Interviewer: The target is a WH1 domain-containing protein from Bursaphelenchus: MIGAAQWPQHQGTIQAFAPNPRMNYQDSRRKVRPANSGSKLLTRPENELMFDVLGVDRVSLSAGVIQLLKSVRGQWQHQHVGVVSLIKDYQRKLYVLTLFDIYNGNQMWEQVLYRGFKAKTYQQCPKFLTFESDDSVYGLNFSDEEEAHEFKAHLEKRYEQEQKNSKCWLVM

The starting design is a 67-residue minibinder: MKKSSKSSVAVRIYRALKDSILDLIESIIKSKKNKGKGDEEEIIFIKQLLLNAAKTLNRELEELEEQ

Modelled complex:
Amino acid sequence: MIGAAQWPQHQGTIQAFAPNPRMNYQDSRRKVRPANSGSKLLTRPENELMFDVLGVDRVSLSAGVIQLLKSVRGQWQHQHVGVVSLIKDYQRKLYVLTLFDIYNGNQMWEQVLYRGFKAKTYQQCPKFLTFESDDSVYGLNFSDEEEAHEFKAHLEKRYEQEQKNSKCWLVM
Amino acid sequence: MKKSSKSSVAVRIYRALKDSILDLIESIIKSKKNKGKGDEEEIIFIKQLLLNAAKTLNRELEELEEQ
């Protein structure tokens, strides 16, 4: 049962600047972390249910309400409806796509972003993207175009960052 | 936990997804009208997506609204 005390108001607020550059002014056990992102199709309490499940070791970087589809024998098969989130998992030290149940916030499905993970986008379907998993292709059918766009942008950012690290030549 | 509360958020979400599918159908119709804009394989793939996804979402939405 969800009550008013479910508002997580104290997520990661870390000041990175120090007045004295010679001292490690940030005497904190915490790193600066982004605030959790939710879906605008959910109310604030509904989003905070998901954020509570994440705990302190996971951050939602981008989220949206989707229909999850799986390619089976050349046809798209419905799997779930829920809130997909791009999670930065500080405990496992990886990024993962996680699908949360809209009723209770429990995880229903996940896809670890393996090395070389790249989502495919479609000009004619701005709310849809696909990616390859172990032996299948999955599709994310977003309810909102802005959320789809932001999600795609975050995935592209991760892919580009991975490519830079793999082909690193530092510009000094 | 009340059934009506779960139905309310579910109906809102499924309607949003159904509206999303309808927008995709309109996009496909517009693309066909402009022949040669899209990849033939991509259009067939998207059409298959729309048919399967829309059928499932509409069925589930109807079941939720009957509650």

How does it sit?

Designer: Helix 1 runs from target Tyr103 and Glu46 to the strand residues Val65 and Val81. Helix 2 meets the target's Gln124 loop, and helix 3 covers its Leu69, Trp76 and Phe128. All structures and outcomes here are computed, not measured. Each mutant is compared with the best design so far, the reference.

Interviewer: Binder Tyr14, in helix 1, rests against target Val81. Where does p.Tyr14Leu stand?

Designer: Behind the reference, by prediction, with no reliable pose. Leucine may not replace the ring's broad surface.

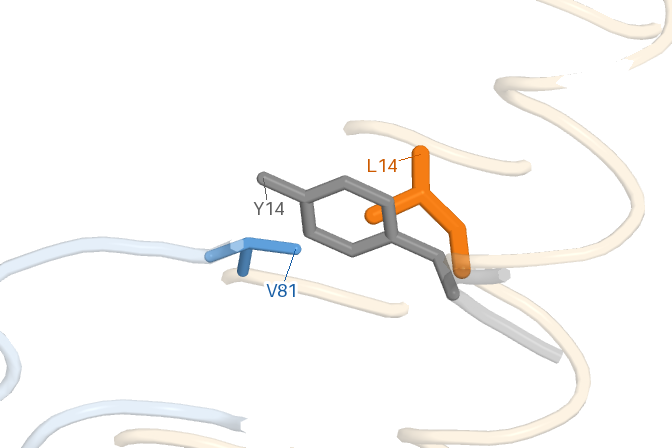
p.Tyr14Leu beside target Val81, with the old side chain gray, the new orange and target residues blue. Here and below, any dashes link polar atoms that lie close in one sampled model; the text follows the consensus of the predictions, so the two can differ.

Interviewer: Binder loop residue Ser20 touches target Lys127 and Ser143 and hydrogen-bonds to Phe142's backbone. Does p.Ser20Phe bind more tightly or loosely?

Designer: More loosely, as modelled. Its placement is uncertain, but a bulky ring may crowd this turn.

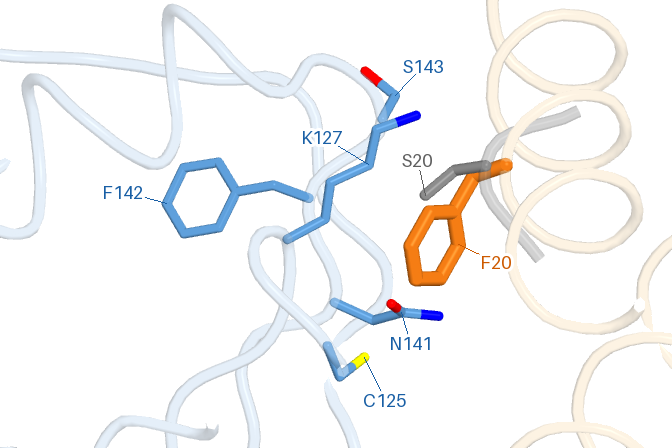
p.Ser20Phe near target Lys127, Phe142 and Ser143.

Interviewer: In helix 1, Leu17 contacts target Val65, Ile66, Gln67, Val81 and Ser143; in helix 3, Leu57 meets target Gln67. Weaker or stronger with p.Leu17Ile and p.Leu57Asn?

Designer: Predicted weaker, without a dependable pose. Isoleucine's branching may fit poorly, or asparagine may sacrifice nonpolar contact.

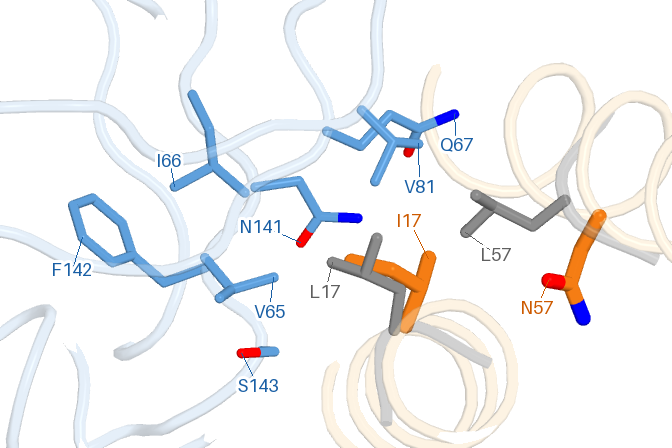
p.Leu17Ile and p.Leu57Asn around target Val65, Gln67 and Val81.

Interviewer: Ile21 in helix 2 grazes target Asn141, and Asn52 in helix 3 hydrogen-bonds to target Trp76's backbone. What would you expect from p.Ile21Leu with p.Asn52Ala?

Designer: Expect stronger binding; both carry forward. Leu21 still only brushes Asn141, while Ala52 lies against Trp76. A methyl group may suit that aromatic surface, though neither substitution is tested alone.

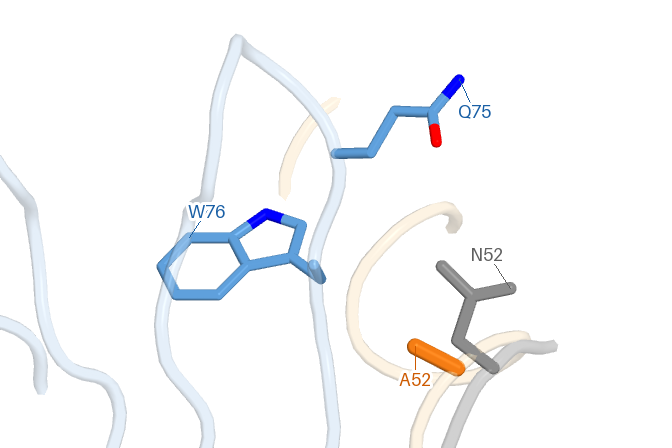
p.Asn52Ala beside target Gln75 and Trp76.

Interviewer: Binder Leu17 sits against the target's strands, and Asp23 in helix 2 forms a salt bridge with target Lys127. Where does p.Leu17Asn with p.Asp23Gln stand?

Designer: Far behind in predicted binding, with no settled pose. Adding polarity at a nonpolar patch and removing a paired charge could both hurt.

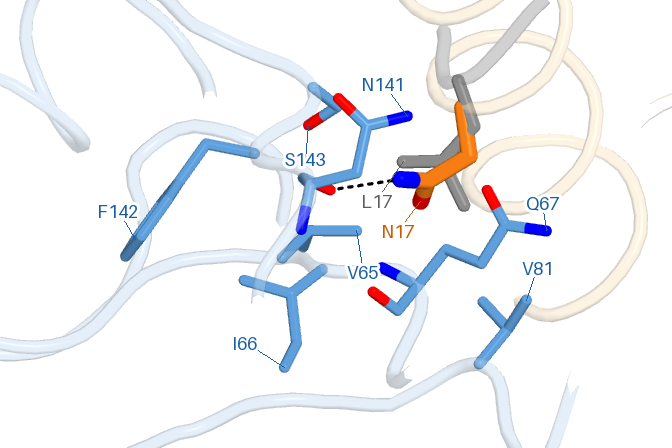
p.Leu17Asn among target Ile66, Gln67, Val81 and Ser143.

Interviewer: Arg12 in helix 1 pairs with target Glu46 and hydrogen-bonds to Leu41's backbone; Thr56 in helix 3 touches target His78. Tighter or looser with p.Arg12Lys and p.Thr56Ala?

Designer: Looser, by prediction. Lys12 skims Leu41 and makes neither polar link, Ala56 still touches His78, and binder Ser20 leaves target Ser143. Lysine may lack arginine's reach and forked hydrogen-bonding group, but either substitution could be responsible.

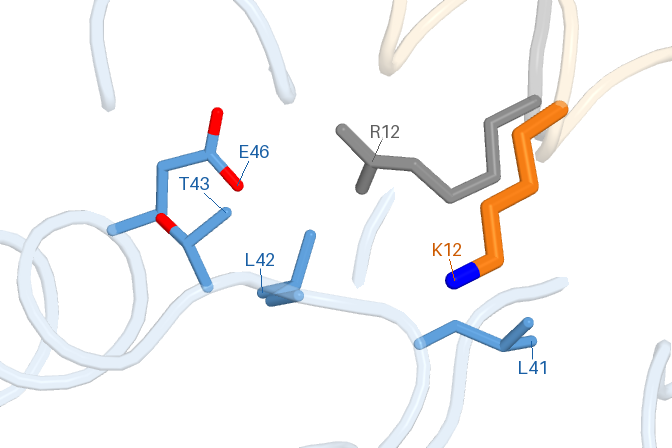
p.Arg12Lys near target Leu41 and Glu46.

Interviewer: Ile13 in helix 1 nestles among target Leu42, Val65 and Ile102; Ser31 in helix 2 hydrogen-bonds to target Gln124. Weaker or stronger with p.Ile13Glu and p.Ser31Thr?

Designer: Much weaker, as computed, and not reliably placed. Burying a charge among hydrophobic residues is a plausible cause, although threonine may contribute.

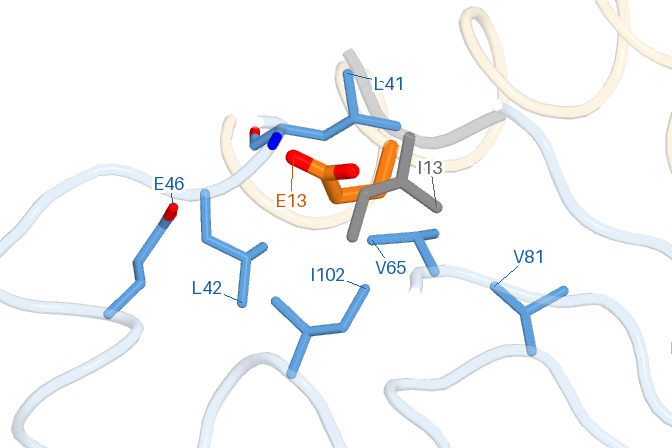
p.Ile13Glu among target Leu42, Val65 and Ile102.

Interviewer: Lys6 in helix 1 lies against target Tyr103. What would you expect from p.Lys6Arg?

Designer: Expect roughly unchanged binding, so lysine stays. Arginine keeps the contact, suggesting either long, positive side chain suits the ring.

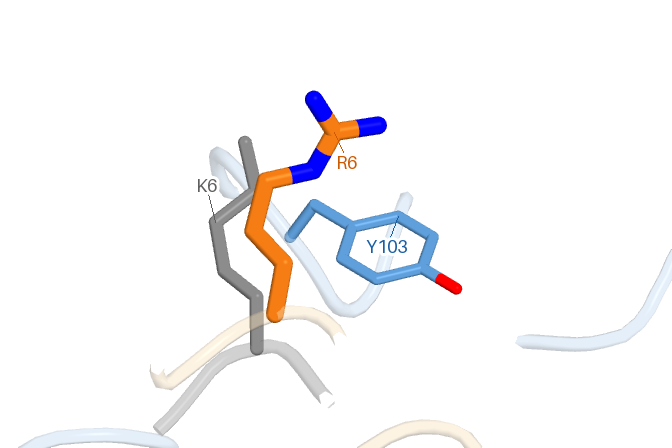
p.Lys6Arg beside target Tyr103.

Interviewer: Binder Ser20 now hydrogen-bonds to target Asn141 and Phe142's backbone, and touches Ser143. Where does p.Ser20Gly stand?

Designer: Far ahead in predicted binding, making it the reference. Gly20 has no lasting target contact, but binder Leu21 and Leu50 reach target Phe128, and binder Glu42 gains a salt bridge with target Lys120. Glycine's small size and backbone freedom may let the helices settle better, which would also fit phenylalanine's setback.

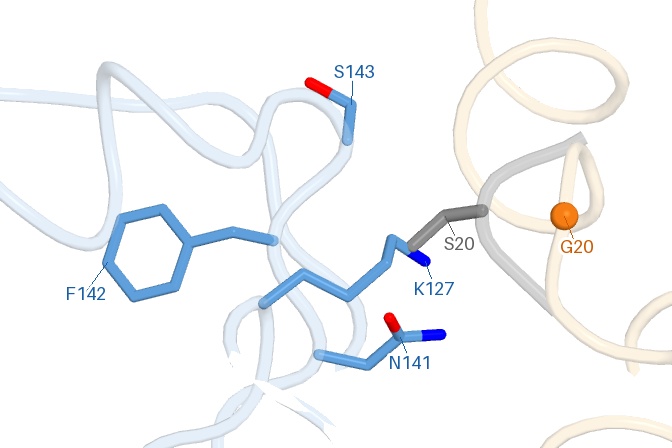
p.Ser20Gly near target Asn141, Phe142 and Ser143.

Interviewer: In helix 3, Glu42 has that bridge and touches target Tyr122, while Ala52 meets target Trp76. Tighter or looser with p.Glu42Tyr and p.Ala52Ile?

Designer: Far looser, as modelled. Tyr42 touches target Tyr122 and Gln124 without the bridge, and Ile52 hardly meets Trp76. Binder Ile13, Ile28 and Phe45 lose target Leu41, Gln124 and Tyr122, respectively. Lost charge, added bulk or both may unseat the binder.

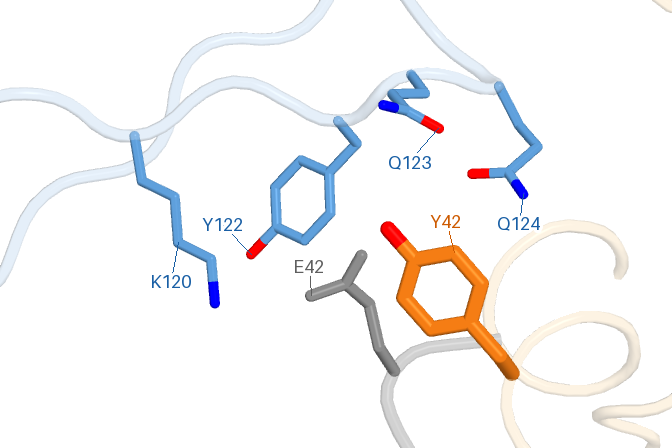
p.Glu42Tyr near target Lys120, Tyr122 and Gln124.

Interviewer: Binder Thr56 leans on target His78. Weaker or stronger with p.Thr56Ala alone?

Designer: Predicted much weaker. Alanine retains His78, so the local contact doesn't explain it. Elsewhere, binder Ile13 and Ala16 lose target Leu41, and Glu42 loses its bridge, perhaps reflecting an overall shift.

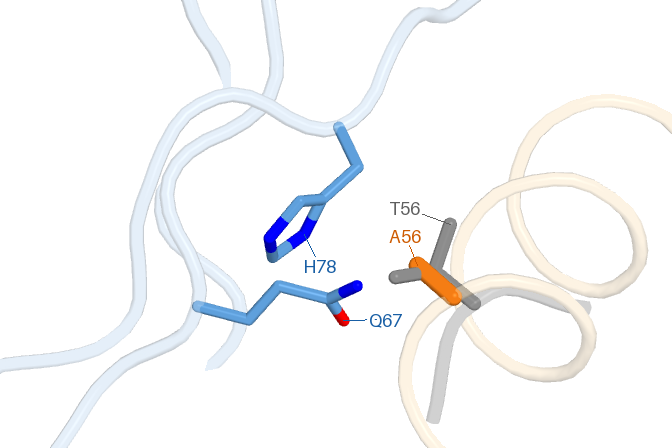
p.Thr56Ala beside target Gln67 and His78.

Interviewer: Ile28 in helix 2 touches target Gln124; Ile46 in helix 3 touches target Tyr122 and Cys125. What would you expect from p.Ile28Val with p.Ile46Leu?

Designer: Expect stronger binding; both join the reference. Those contacts persist and Leu46 adds Gln124, while Cys125 gains binder Leu50 and loses binder Leu24. The reshaped pair may fit this target loop better, though neither earns separate credit.

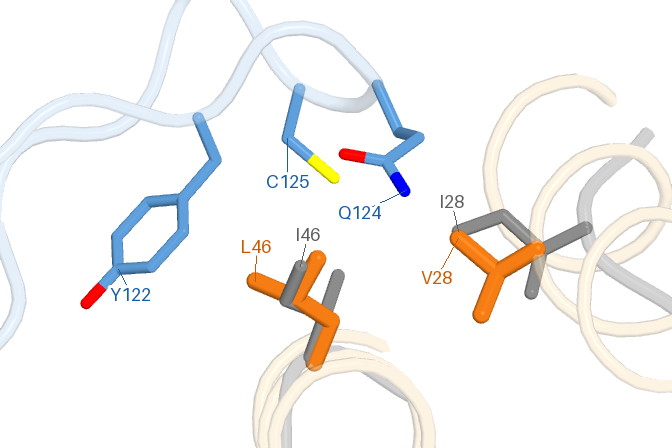
p.Ile28Val and p.Ile46Leu around target Tyr122, Gln124 and Cys125.

Interviewer: Binder Leu17 now contacts target Ile66, Gln67, Val81 and Ser143, and its backbone hydrogen-bonds to target Lys127 and Asn141. Where does p.Leu17Asn alone stand?

Designer: Far behind, by prediction, with no trustworthy pose. This isolates the substitution: an amide probably pays to shed water here without replacing leucine's packing.

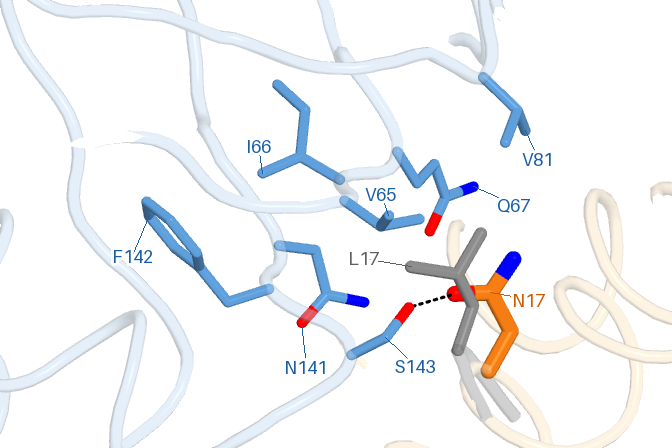
p.Leu17Asn near target Ile66, Val81 and Asn141.

Interviewer: Binder Arg12 holds target Leu41 and Glu46, with Leu17 on the strands. Tighter or looser with p.Arg12Lys and p.Leu17Asn together?

Designer: Much looser, as computed, and its position is unclear. Asparagine could account for that alone, so lysine's effect remains unresolved.

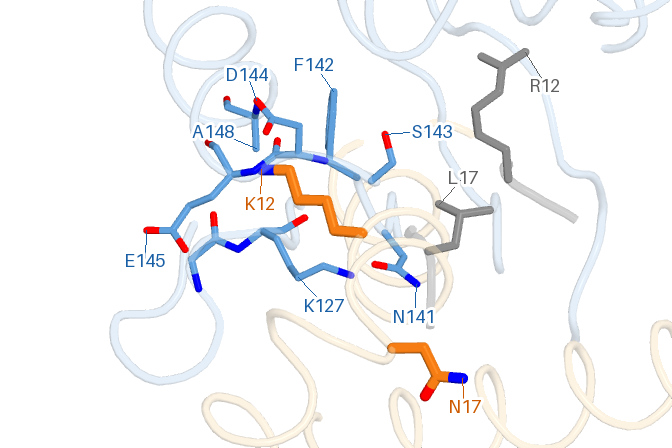
The p.Arg12Lys and p.Leu17Asn mutant laid onto the earlier design's pose, with target Lys127, Asn141 and Ser143.

Interviewer: Unlike Leu17, Lys32 in helix 2 has no persistent target contact. Weaker or stronger with p.Leu17Asn and p.Lys32Ile?

Designer: Predicted far weaker, again without a convincing pose. Isoleucine apparently cannot offset the loss of Leu17.

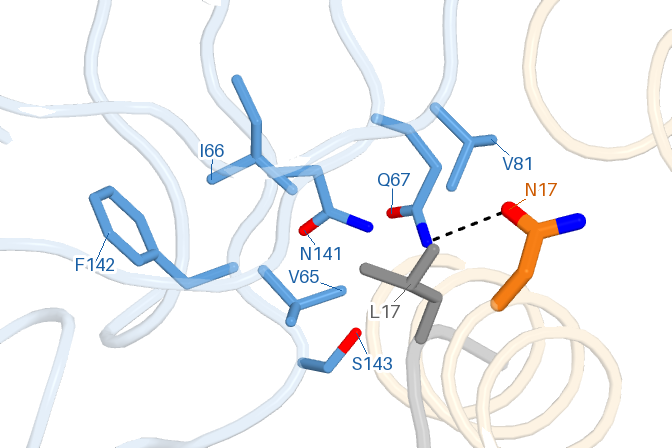
p.Leu17Asn beside target Val65, Gln67 and Val81.

Interviewer: Binder Leu57 rests on target Gln67. What would you expect from p.Leu57Val?

Designer: Expect similar binding, so leucine stays. Valine only grazes Gln67, binder Leu17 trades its hydrogen bond to target Asn141 for packing, and binder Leu46 loses target Gln124. Close contact at position 57 seems dispensable.

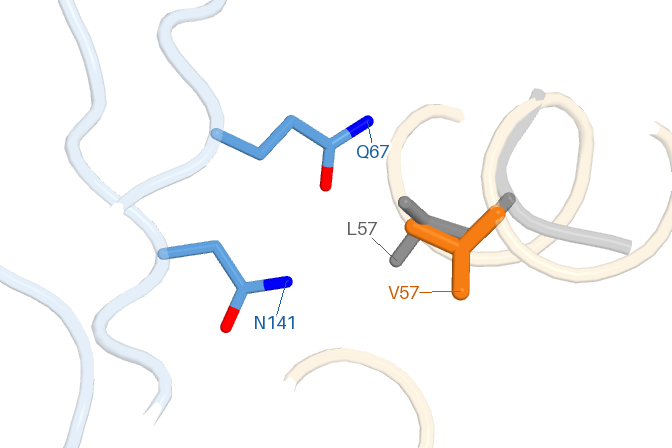
p.Leu57Val with target Gln67 and Asn141.

Interviewer: Which design is best overall?

Designer: The one carrying p.Ser20Gly, p.Ile21Leu, p.Ile28Val, p.Ile46Leu and p.Asn52Ala, with a confidently modelled interface and far better predicted binding than the start: MKKSSKSSVAVRIYRALKDGLLDLIESVIKSKKNKGKGDEEEIIFLKQLLLAAAKTLNRELEELEEQ

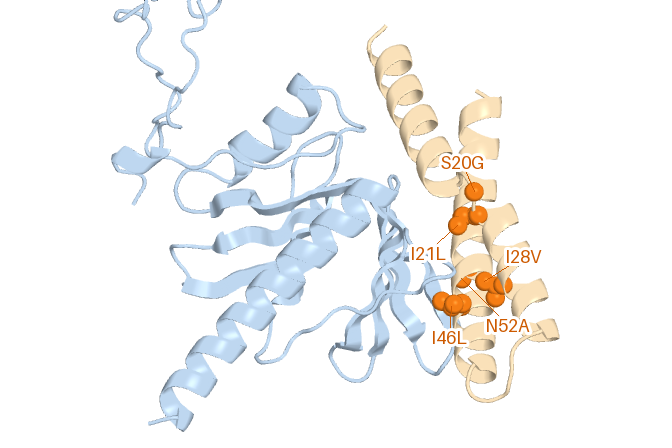
The final complex, target pale blue and binder pale orange, with side chains changed from the start as orange spheres.

Interviewer: What does this target want from a binder?

Designer: The predictions favor hydrophobic Leu17, and probably Ile13, against the target's strands, with Arg12 reaching target Glu46. They favor glycine at binder position 20 and threonine over alanine at 56. Binder Leu21, Phe45, Leu49, Leu50 and small Ala52 cover the aromatic surface around target Trp76 and Phe128, while binder Val28 and Leu46 fit the target's Gln124 loop. Binder positions 6 and 57 tolerate conservative changes.

They disfavor asparagine at binder position 17, a bulky ring at 20 and leucine at 14. Less certainly, because the evidence comes from paired substitutions, they also disfavor a charge at 13, tyrosine replacing glutamate at 42 and extra bulk at 52.